Mutational analysis of a minibinder against the LWR-salt protein of Haloferacales

The binder covers a surface of the LWR-salt protein made mainly of β-strands and their adjoining loops, where hydrophobic side chains and accessible backbone lie beside charged residues. It is a 90-residue minibinder and meets this surface with its second and third helices and the loop before helix 2. No experimental data enter this work: all structures and effects on binding are computational predictions.

Target sequence (possibly one domain of the protein): MQANYVFRVTIRIDPSEVRLDPNTFETICRLPAATPGADGWLFFQHNLWRGDVADADHMRALLTDTLGAEVIEASFSELETDAAYRAALESEIETDLSRFNADSVEAVLHQHLGSSIHIRGSEAISGDE

Starting binder sequence: SREEELEIAEEVKEEVKENFQEILEAVEDDDNSWLAENEMLRIFLRALKRIARKIKNKELLERFLQELMEIFKEFLERLERVRRRRRRRR

Modelled complex:
């Protein structure tokens, strides 16, 4: 089973004494999602809210460290997942639902990821709620 | 020398294109395609650092950095088209 948190990032390249125009570009960055129940599996709870980045400064710093390049903007695109990972994630959330301050597994996922879950091998158009 | 810098820059540029092409082909064949953008970004950033370290002529450095950015953007667009095509075939 496999999943990735997908971000659209803007990276700035600013080498000394060289004038670049433009000096930024946008790209996609994928962060592998931890196995549900393993260390770091609560990334969505700590970093995402209603399908977007909860703390822009924190996320820019995290992605800058991860990529080794200056990230000046970051937005969340989707959790890209296979069916097995999604099932495991839902099961792990349900095991201790009260910790998420929501009435159901679906409410937890929507609260943090919004409608931004894409099951690989599904429809040609990314999933909506 | 200027001739050496030109040769290094062209070599790096061709290596980047070749590596990007291999990534596109892997995505076309449905081989390990999940992290293609991450791999392209890693290759691109490494190439920028090589050129910035090796090229002292500022005008030449500026030119090749701009060219690398254009190459990367072109291949990201090609990758997006490949991903859309594969989604439609499923």
């Amino acid at each position: 089973m496999q999943a990735n948190y997908v971000f659209r990032v803007t990276i700035r390249i600013d080498p000394s004494e060289v004038r670049l125009d433009p000096n930024t570009f946008e790209t996609i960055c994928r962060l592998p999602a931890a196995t549900p129940g393993a260390d770091g599996w609560l990334f969505f709870q700590h970093n995402l809210w209603r399908g977007d980045v909860a703390d822009a400064d924190h996320m820019r710093a995290l992605l800058t460290d991860t990529l080794g390049a200056e990230v000046i903007e970051a937005s969340f695109s989707e959790l890209e997942t296979d069916a097995a990972y999604r099932a495991a994630l839902e099961s792990e959330i349900e095991t201790d639902l009260s910790r998420f301050n929501a009435d159901s597994v679906e409410a937890v996922l929507h609260q943090h990821l919004g409608s931004s879950i894409h099951i690989r091998g599904s429809e040609a158009i990314s999933g909506d709620e | 020398s200027r001739e050496e810098e030109l040769e290094i820059a062209e070599e790096v540029k061709e290596e980047v294109k070749e590596n990007f092409q291999e990534i596109l082909e892997a995505v076309e064949d449905d081989d390990n395609s999940w992290l293609a953008e991450n791999e392209m970004l890693r290759i691109f950033l490494r190439a920028l650092k090589r050129i910035a370290r090796k090229i002292k002529n500022k005008e030449l450095l500026e030119r090749f950095l701009q060219e690398l950015m254009e190459i990367f953007k072109e291949f990201l667009e090609r990758l997006e088209r490949v991903r859309r095509r594969r989604r439609r075939r499923r």

Each round makes a single mutation in the current lead, initially the starting binder, and is compared with that lead. Mutations always refer to binder residues.

Round 1. R88L, near the end of helix 3, leaves predicted affinity about the same. The arginine only grazes target A124, and the leucine finds no lasting partner, while binder R86 comes near the like-charged target R120. The position appears too peripheral for a hydrophobic side chain to help. The mutation is not kept.

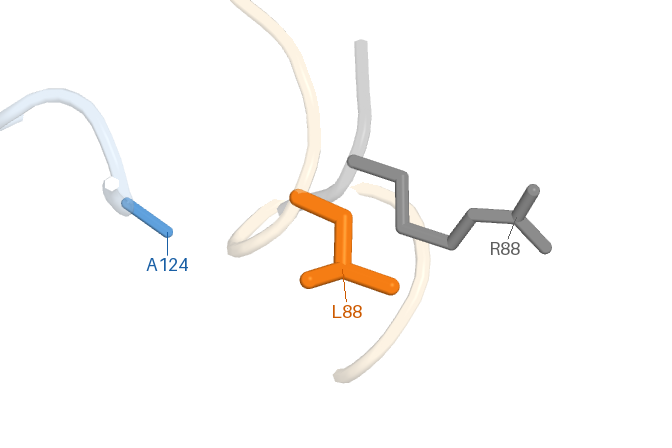
R88L near target A124, with the old side chain in gray, the new one in orange and target residues in blue. Throughout, dashed lines are the polar contacts of just the one model drawn; the text follows the consensus of the predictions, so the two can differ.

Round 2. L35F, in the loop before helix 2, produces no clear change in computed binding. The leucine rests against target R30, whereas the phenylalanine lies against target N4 and P32. One contact may simply be traded for others of similar worth, and the current lead retains L35.

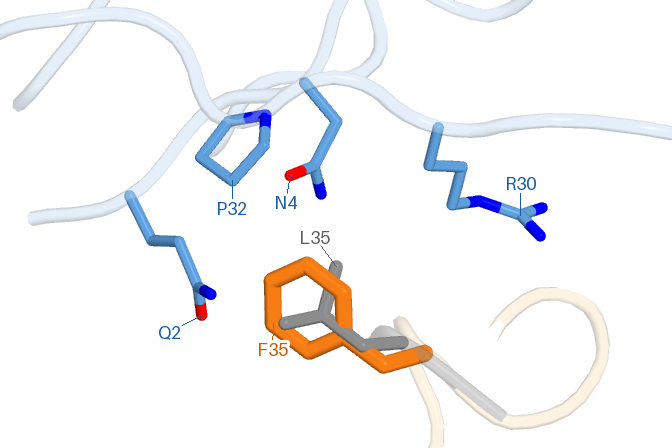
L35F with target Q2, N4, R30 and P32.

Round 3. With R87K, late in helix 3, the binder is predicted to bind about as well as before. The arginine hydrogen-bonds to target H118; the lysine leans on that histidine and forms a salt bridge with target E78. Either basic side chain thus finds a partner on these strands, and R87 stays.

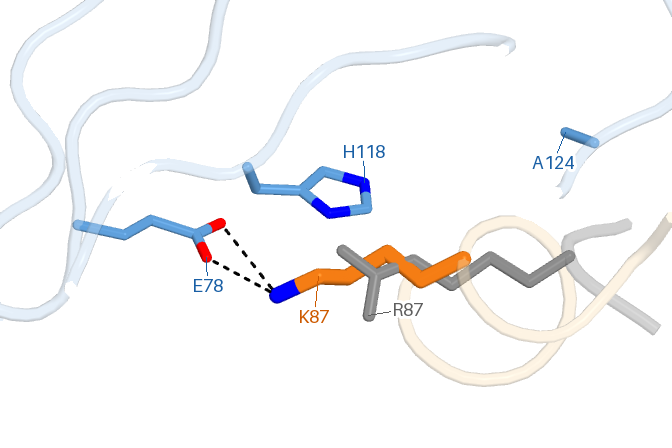
R87K with target E78, H118 and A124.

Round 4. W34H, in the binder loop, is predicted to be neutral. The tryptophan spreads over target Q2, A3, N4, E80, T81 and R120, and its backbone hydrogen-bonds to target R30. Histidine keeps the backbone bond but replaces the broad contact with a hydrogen bond to Q2. Elsewhere, binder F44 reaches target I13, binder K73 reaches target F25, and binder R87 pairs with target E78. These additions may offset the smaller ring. W34 is retained.

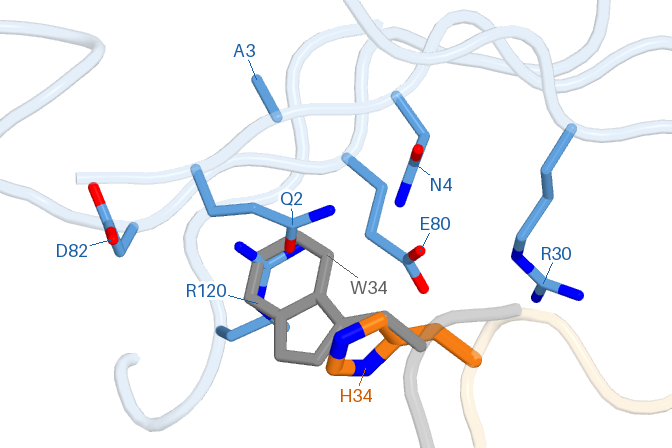
W34H with target Q2, A3, N4, R30, E80, D82 and R120.

Round 5. E37Y, in helix 2, brings neither a predicted gain nor a predicted loss. The glutamate touches target I28 and forms a salt bridge with target R30. Tyrosine gives up the charge pair but lies against both residues and hydrogen-bonds to the I28 backbone. The binder also shifts: its L45 gains target I11 and L67, its L48 moves from target I13 to F25, and its L41 and E62 lose target I11 and V18, respectively. The new arrangement seems to compensate for the salt bridge, but it is not adopted.

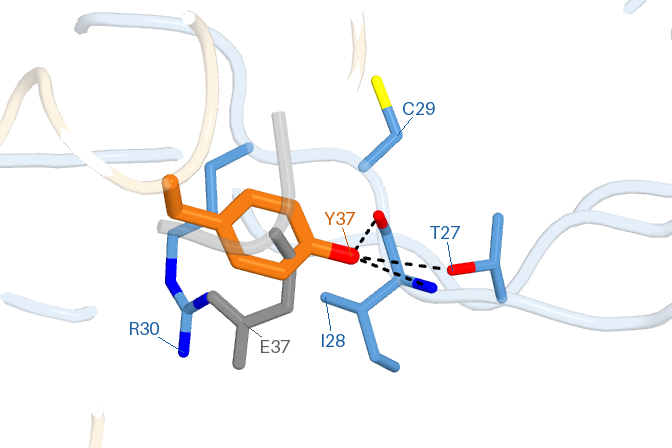
E37Y with target T27, I28, C29 and R30.

Round 6. After R83Q, in helix 3, computed binding is essentially unchanged. The arginine sits close to target R30, a potentially repulsive pairing, and the neutral glutamine merely brushes that residue. The repulsion may be weak because long, exposed side chains can move apart. The current lead is unaltered.

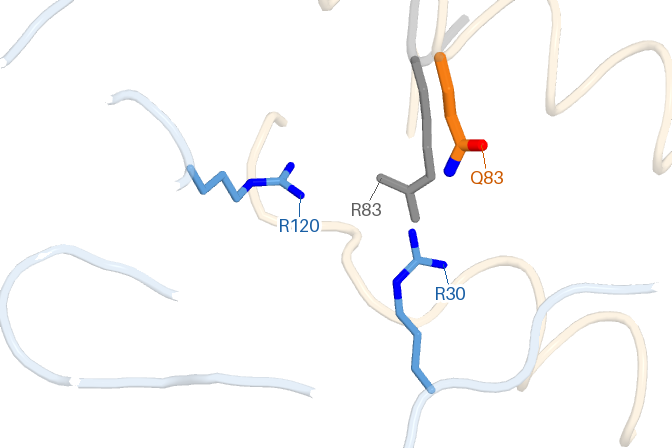
R83Q with target R30 and R120.

Round 7. R87Q has no appreciable effect on predicted affinity. The hydrogen bond from the arginine to target H118 disappears, and the glutamine makes no persistent contact in its place. Together with round 3, this suggests that polar contacts at this end of helix 3 contribute little, perhaps because water competes for them. R87 remains.

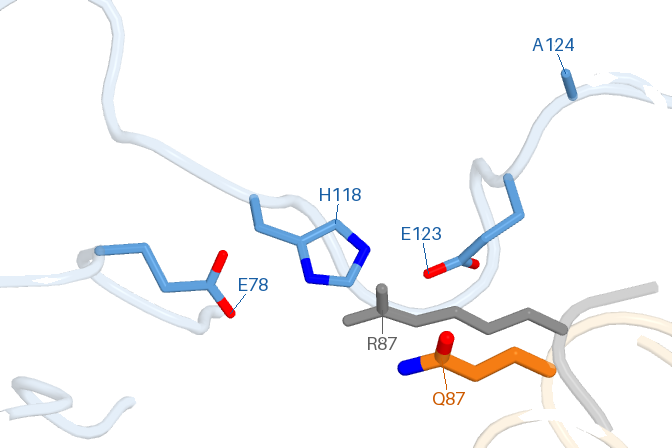
R87Q with target E78, H118, E123 and A124.

Round 8. R83N is predicted to leave the stability of the complex much as it was. The short asparagine removes the positive charge near target R30 and has no stable contact of its own, while binder R87 gains a salt bridge with target E78. As with glutamine, relieving the like-charge pairing brings no evident benefit, and the mutation is set aside.

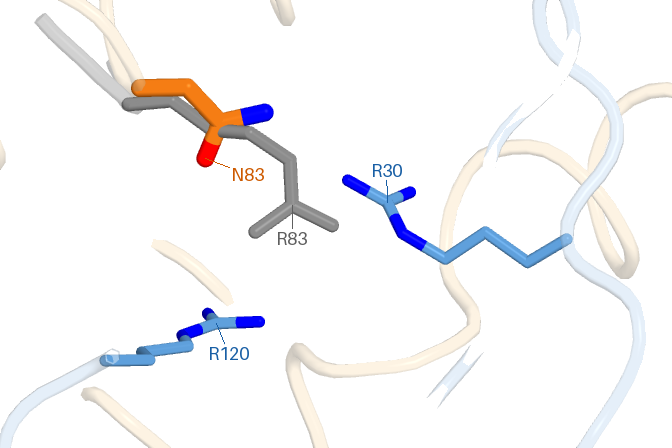
R83N with target R30 and R120.

Round 9. F44L, in helix 2, is predicted to destabilize the complex. Both side chains contact target F25, and the mutant even adds a hydrogen bond from binder K49 to the backbone of target G68 and a contact between binder K58 and target V18. The pattern of contacts therefore does not explain the result. Plausibly, a broad aromatic ring covers F25 better than the smaller, branched leucine does. F44 stays in the current lead.

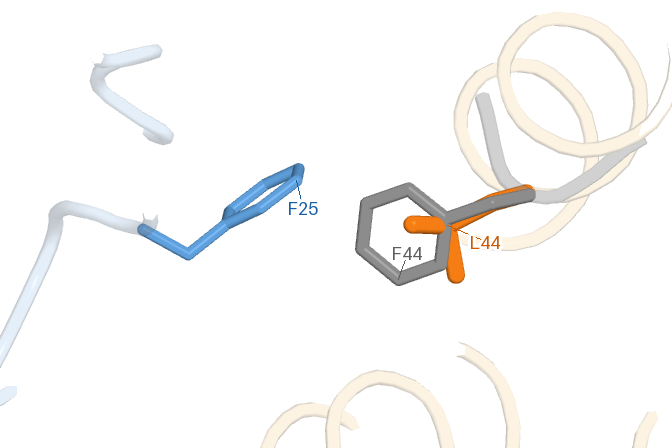
F44L with target F25.

Round 10. For W34F, predicted affinity holds roughly level. Phenylalanine preserves the tryptophan's contacts with target Q2 and R120 but loses the rest, including the backbone hydrogen bond to target R30. As in round 4, binder F44 reaches target I13 and binder R87 pairs with target E78. The large footprint of the tryptophan again appears replaceable, although the mutation is not carried forward.

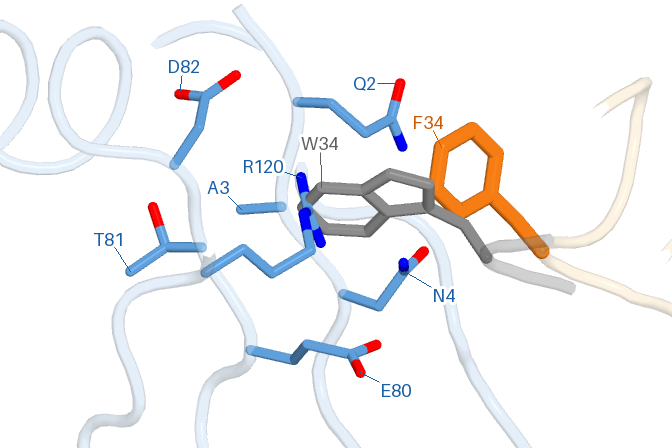
W34F with target Q2, A3, N4, E80, T81, D82 and R120.

Round 11. E62Q, in helix 3, is predicted to bind better. Like the glutamate, the glutamine lies against target V18 and hydrogen-bonds to the backbone of target R19. Nearby, binder Q66 adds a hydrogen bond to the backbone of target P22, and binder F44 contacts target I13. Since position 62 keeps the same partners, the cause is uncertain. A neutral amide may be easier to bury against this loop, which also carries the acidic target residues E17 and D21. The E62Q variant becomes the current lead.

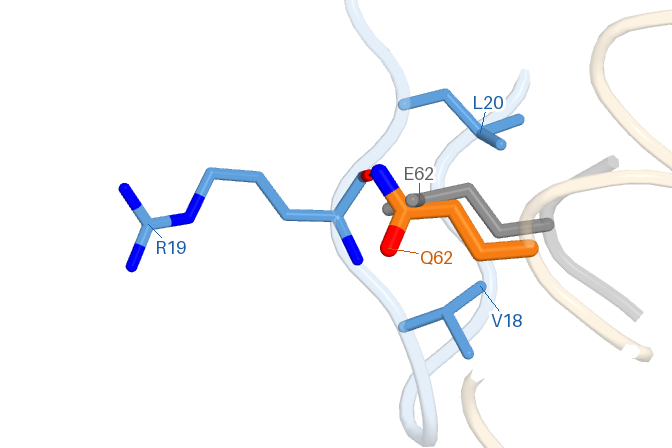
E62Q with target V18, R19 and L20.

Round 12. W34T makes little difference to computed binding. The tryptophan's contacts with target Q2, A3, E80, T81 and R120 and its backbone bond to R30 give way to glancing contacts with Q2, N4 and R30. Meanwhile, binder L35 meets target P32, binder R83 leans on target R30, and binder R87 forms a salt bridge with target E123. Even an aromatic ring seems dispensable here, possibly because other residues adjust. The current lead keeps W34.

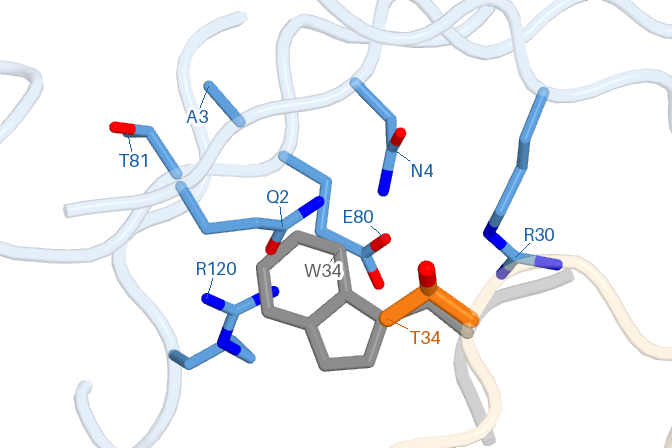
W34T with target Q2, A3, N4, R30, E80, T81 and R120.

Round 13. L35F, now made alongside Q62, is predicted to bind about as well as the current lead. This time the phenylalanine retains the leucine's contact with target R30 while adding target N4 and P32. The extra contact may be too exposed to count for much, and the mutation is not kept.

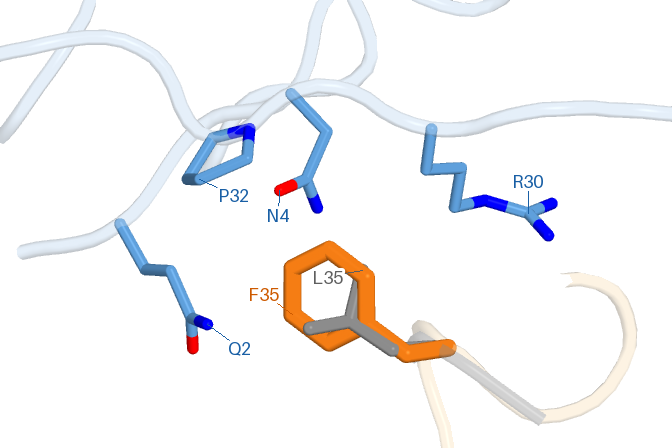
L35F in the E62Q binder, with target Q2, N4, R30 and P32.

Round 14. Q66M, in helix 3, leaves predicted affinity close to that of the current lead. The glutamine hydrogen-bonds to the backbone of target D21 and P22, whereas methionine settles against target L20 and D21. This loop offers both polar backbone and a hydrophobic side chain, and the two ways of engaging it appear comparable. Q66 is retained.

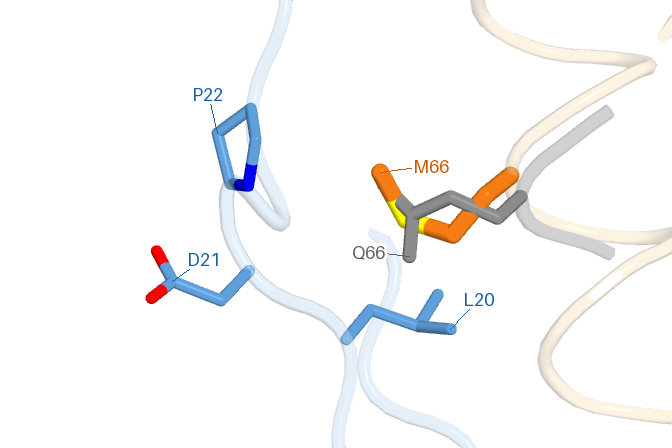
Q66M with target L20, D21 and P22.

Round 15. L76F, in helix 3, gives a large predicted gain. The leucine touches only target T27, but the phenylalanine extends along the strand to I28. Binder F72, a turn away, now contacts T27 as well. The likely explanation is that the larger ring fills space over the strand and buries more nonpolar surface together with F72. This apparently outweighs the loss of contact between binder F44 and target I13 and a new approach of binder R83 to the like-charged target R120. The E62Q/L76F variant becomes the current lead.

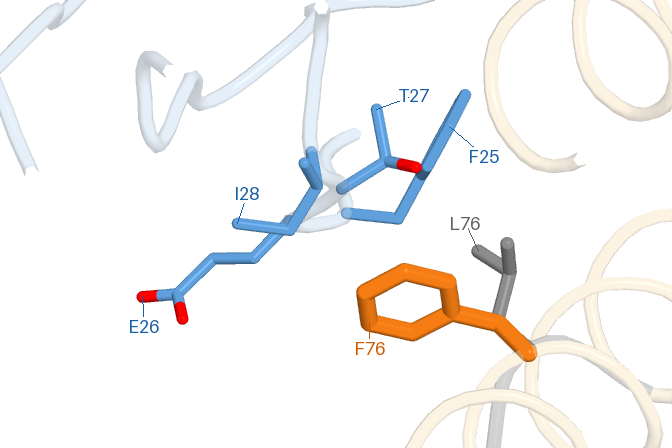
L76F with target F25, E26, T27 and I28.

Round 16. With E37Q, computed binding goes down. Glutamine maintains the contact with target I28, but the salt bridge to target R30 becomes a hydrogen bond from a neutral side chain. New contacts of binder L41 with target T27 and binder R83 with target E80 do not make up the difference. The charge pair probably matters when nothing replaces it; tyrosine, tolerated in the starting binder, brought a ring, a backbone hydrogen bond and a shifted pose. E37 stays.

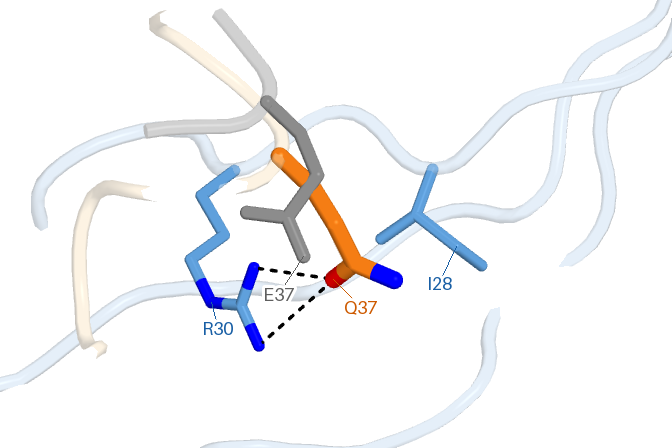
E37Q with target I28 and R30.

Round 17. L35F, made in the E62Q/L76F binder, yields no clear change in predicted affinity. The phenylalanine adds target N4 and P32 to the leucine's contact with R30. Binder N38 no longer rests against target R30, and binder R83 is no longer near target R120. As in rounds 2 and 13, added bulk at this loop position seems to offer no net advantage, and L35 is kept.

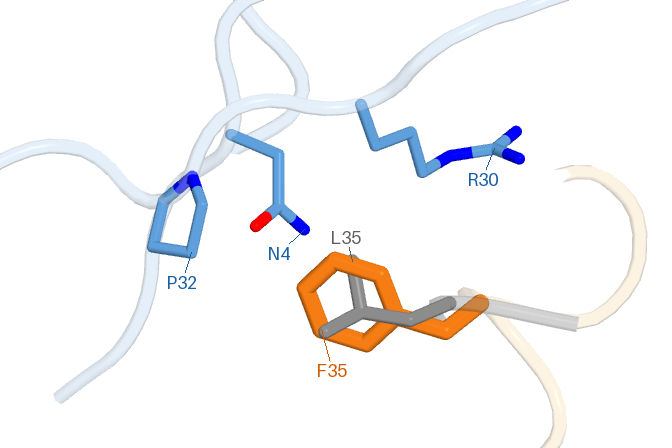
L35F in the E62Q/L76F binder, with target N4, R30 and P32.

The best design overall is E62Q/L76F. It is predicted to bind far better than the starting binder, and its interface is modelled with confidence.

Final binder sequence: SREEELEIAEEVKEEVKENFQEILEAVEDDDNSWLAENEMLRIFLRALKRIARKIKNKELLQRFLQELMEIFKEFFERLERVRRRRRRRR

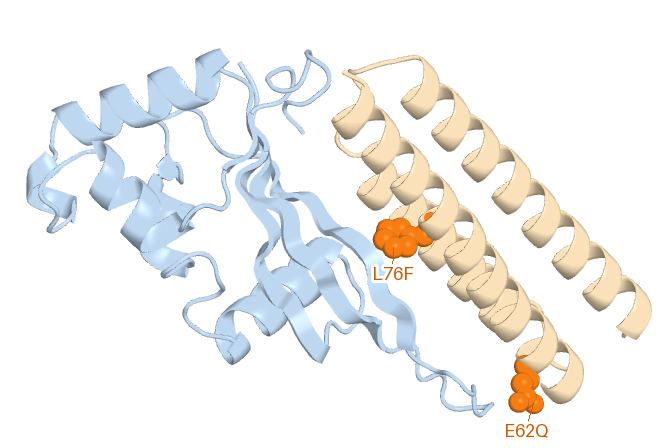
The final complex, with the target in pale blue, the binder in pale orange and the side chains that differ from the start as orange spheres.

For this target, the predictions favor aromatic coverage of the strand from F25 to I28. Phenylalanine at binder position 76 gives the largest computed gain, phenylalanine is preferred to leucine at 44, and binder F72 contacts the same strand. Binder L41, L45, L48, L61 and L65 extend the hydrophobic contact across target I11, I13, V18, L20, L67 and A69, although these positions, like 72, are not varied here.

At the target loop from V18 to P22, the predictions favor neutral glutamine over glutamate at binder position 62 and accept either glutamine or methionine at 66. Opposite target R30, they favor glutamate over glutamine at binder position 37, with tyrosine a possible alternative in a shifted pose.

The changes to avoid, on these predictions, are shrinking the aromatic residues at 44 and 76 to leucine, restoring the charge at 62, and neutralizing E37 without supplying other contacts. Binder positions 34, 35, 83, 87 and 88 tolerate every substitution tried, so adding contacts or removing like charges in the loop and at the end of helix 3 is expected to offer little.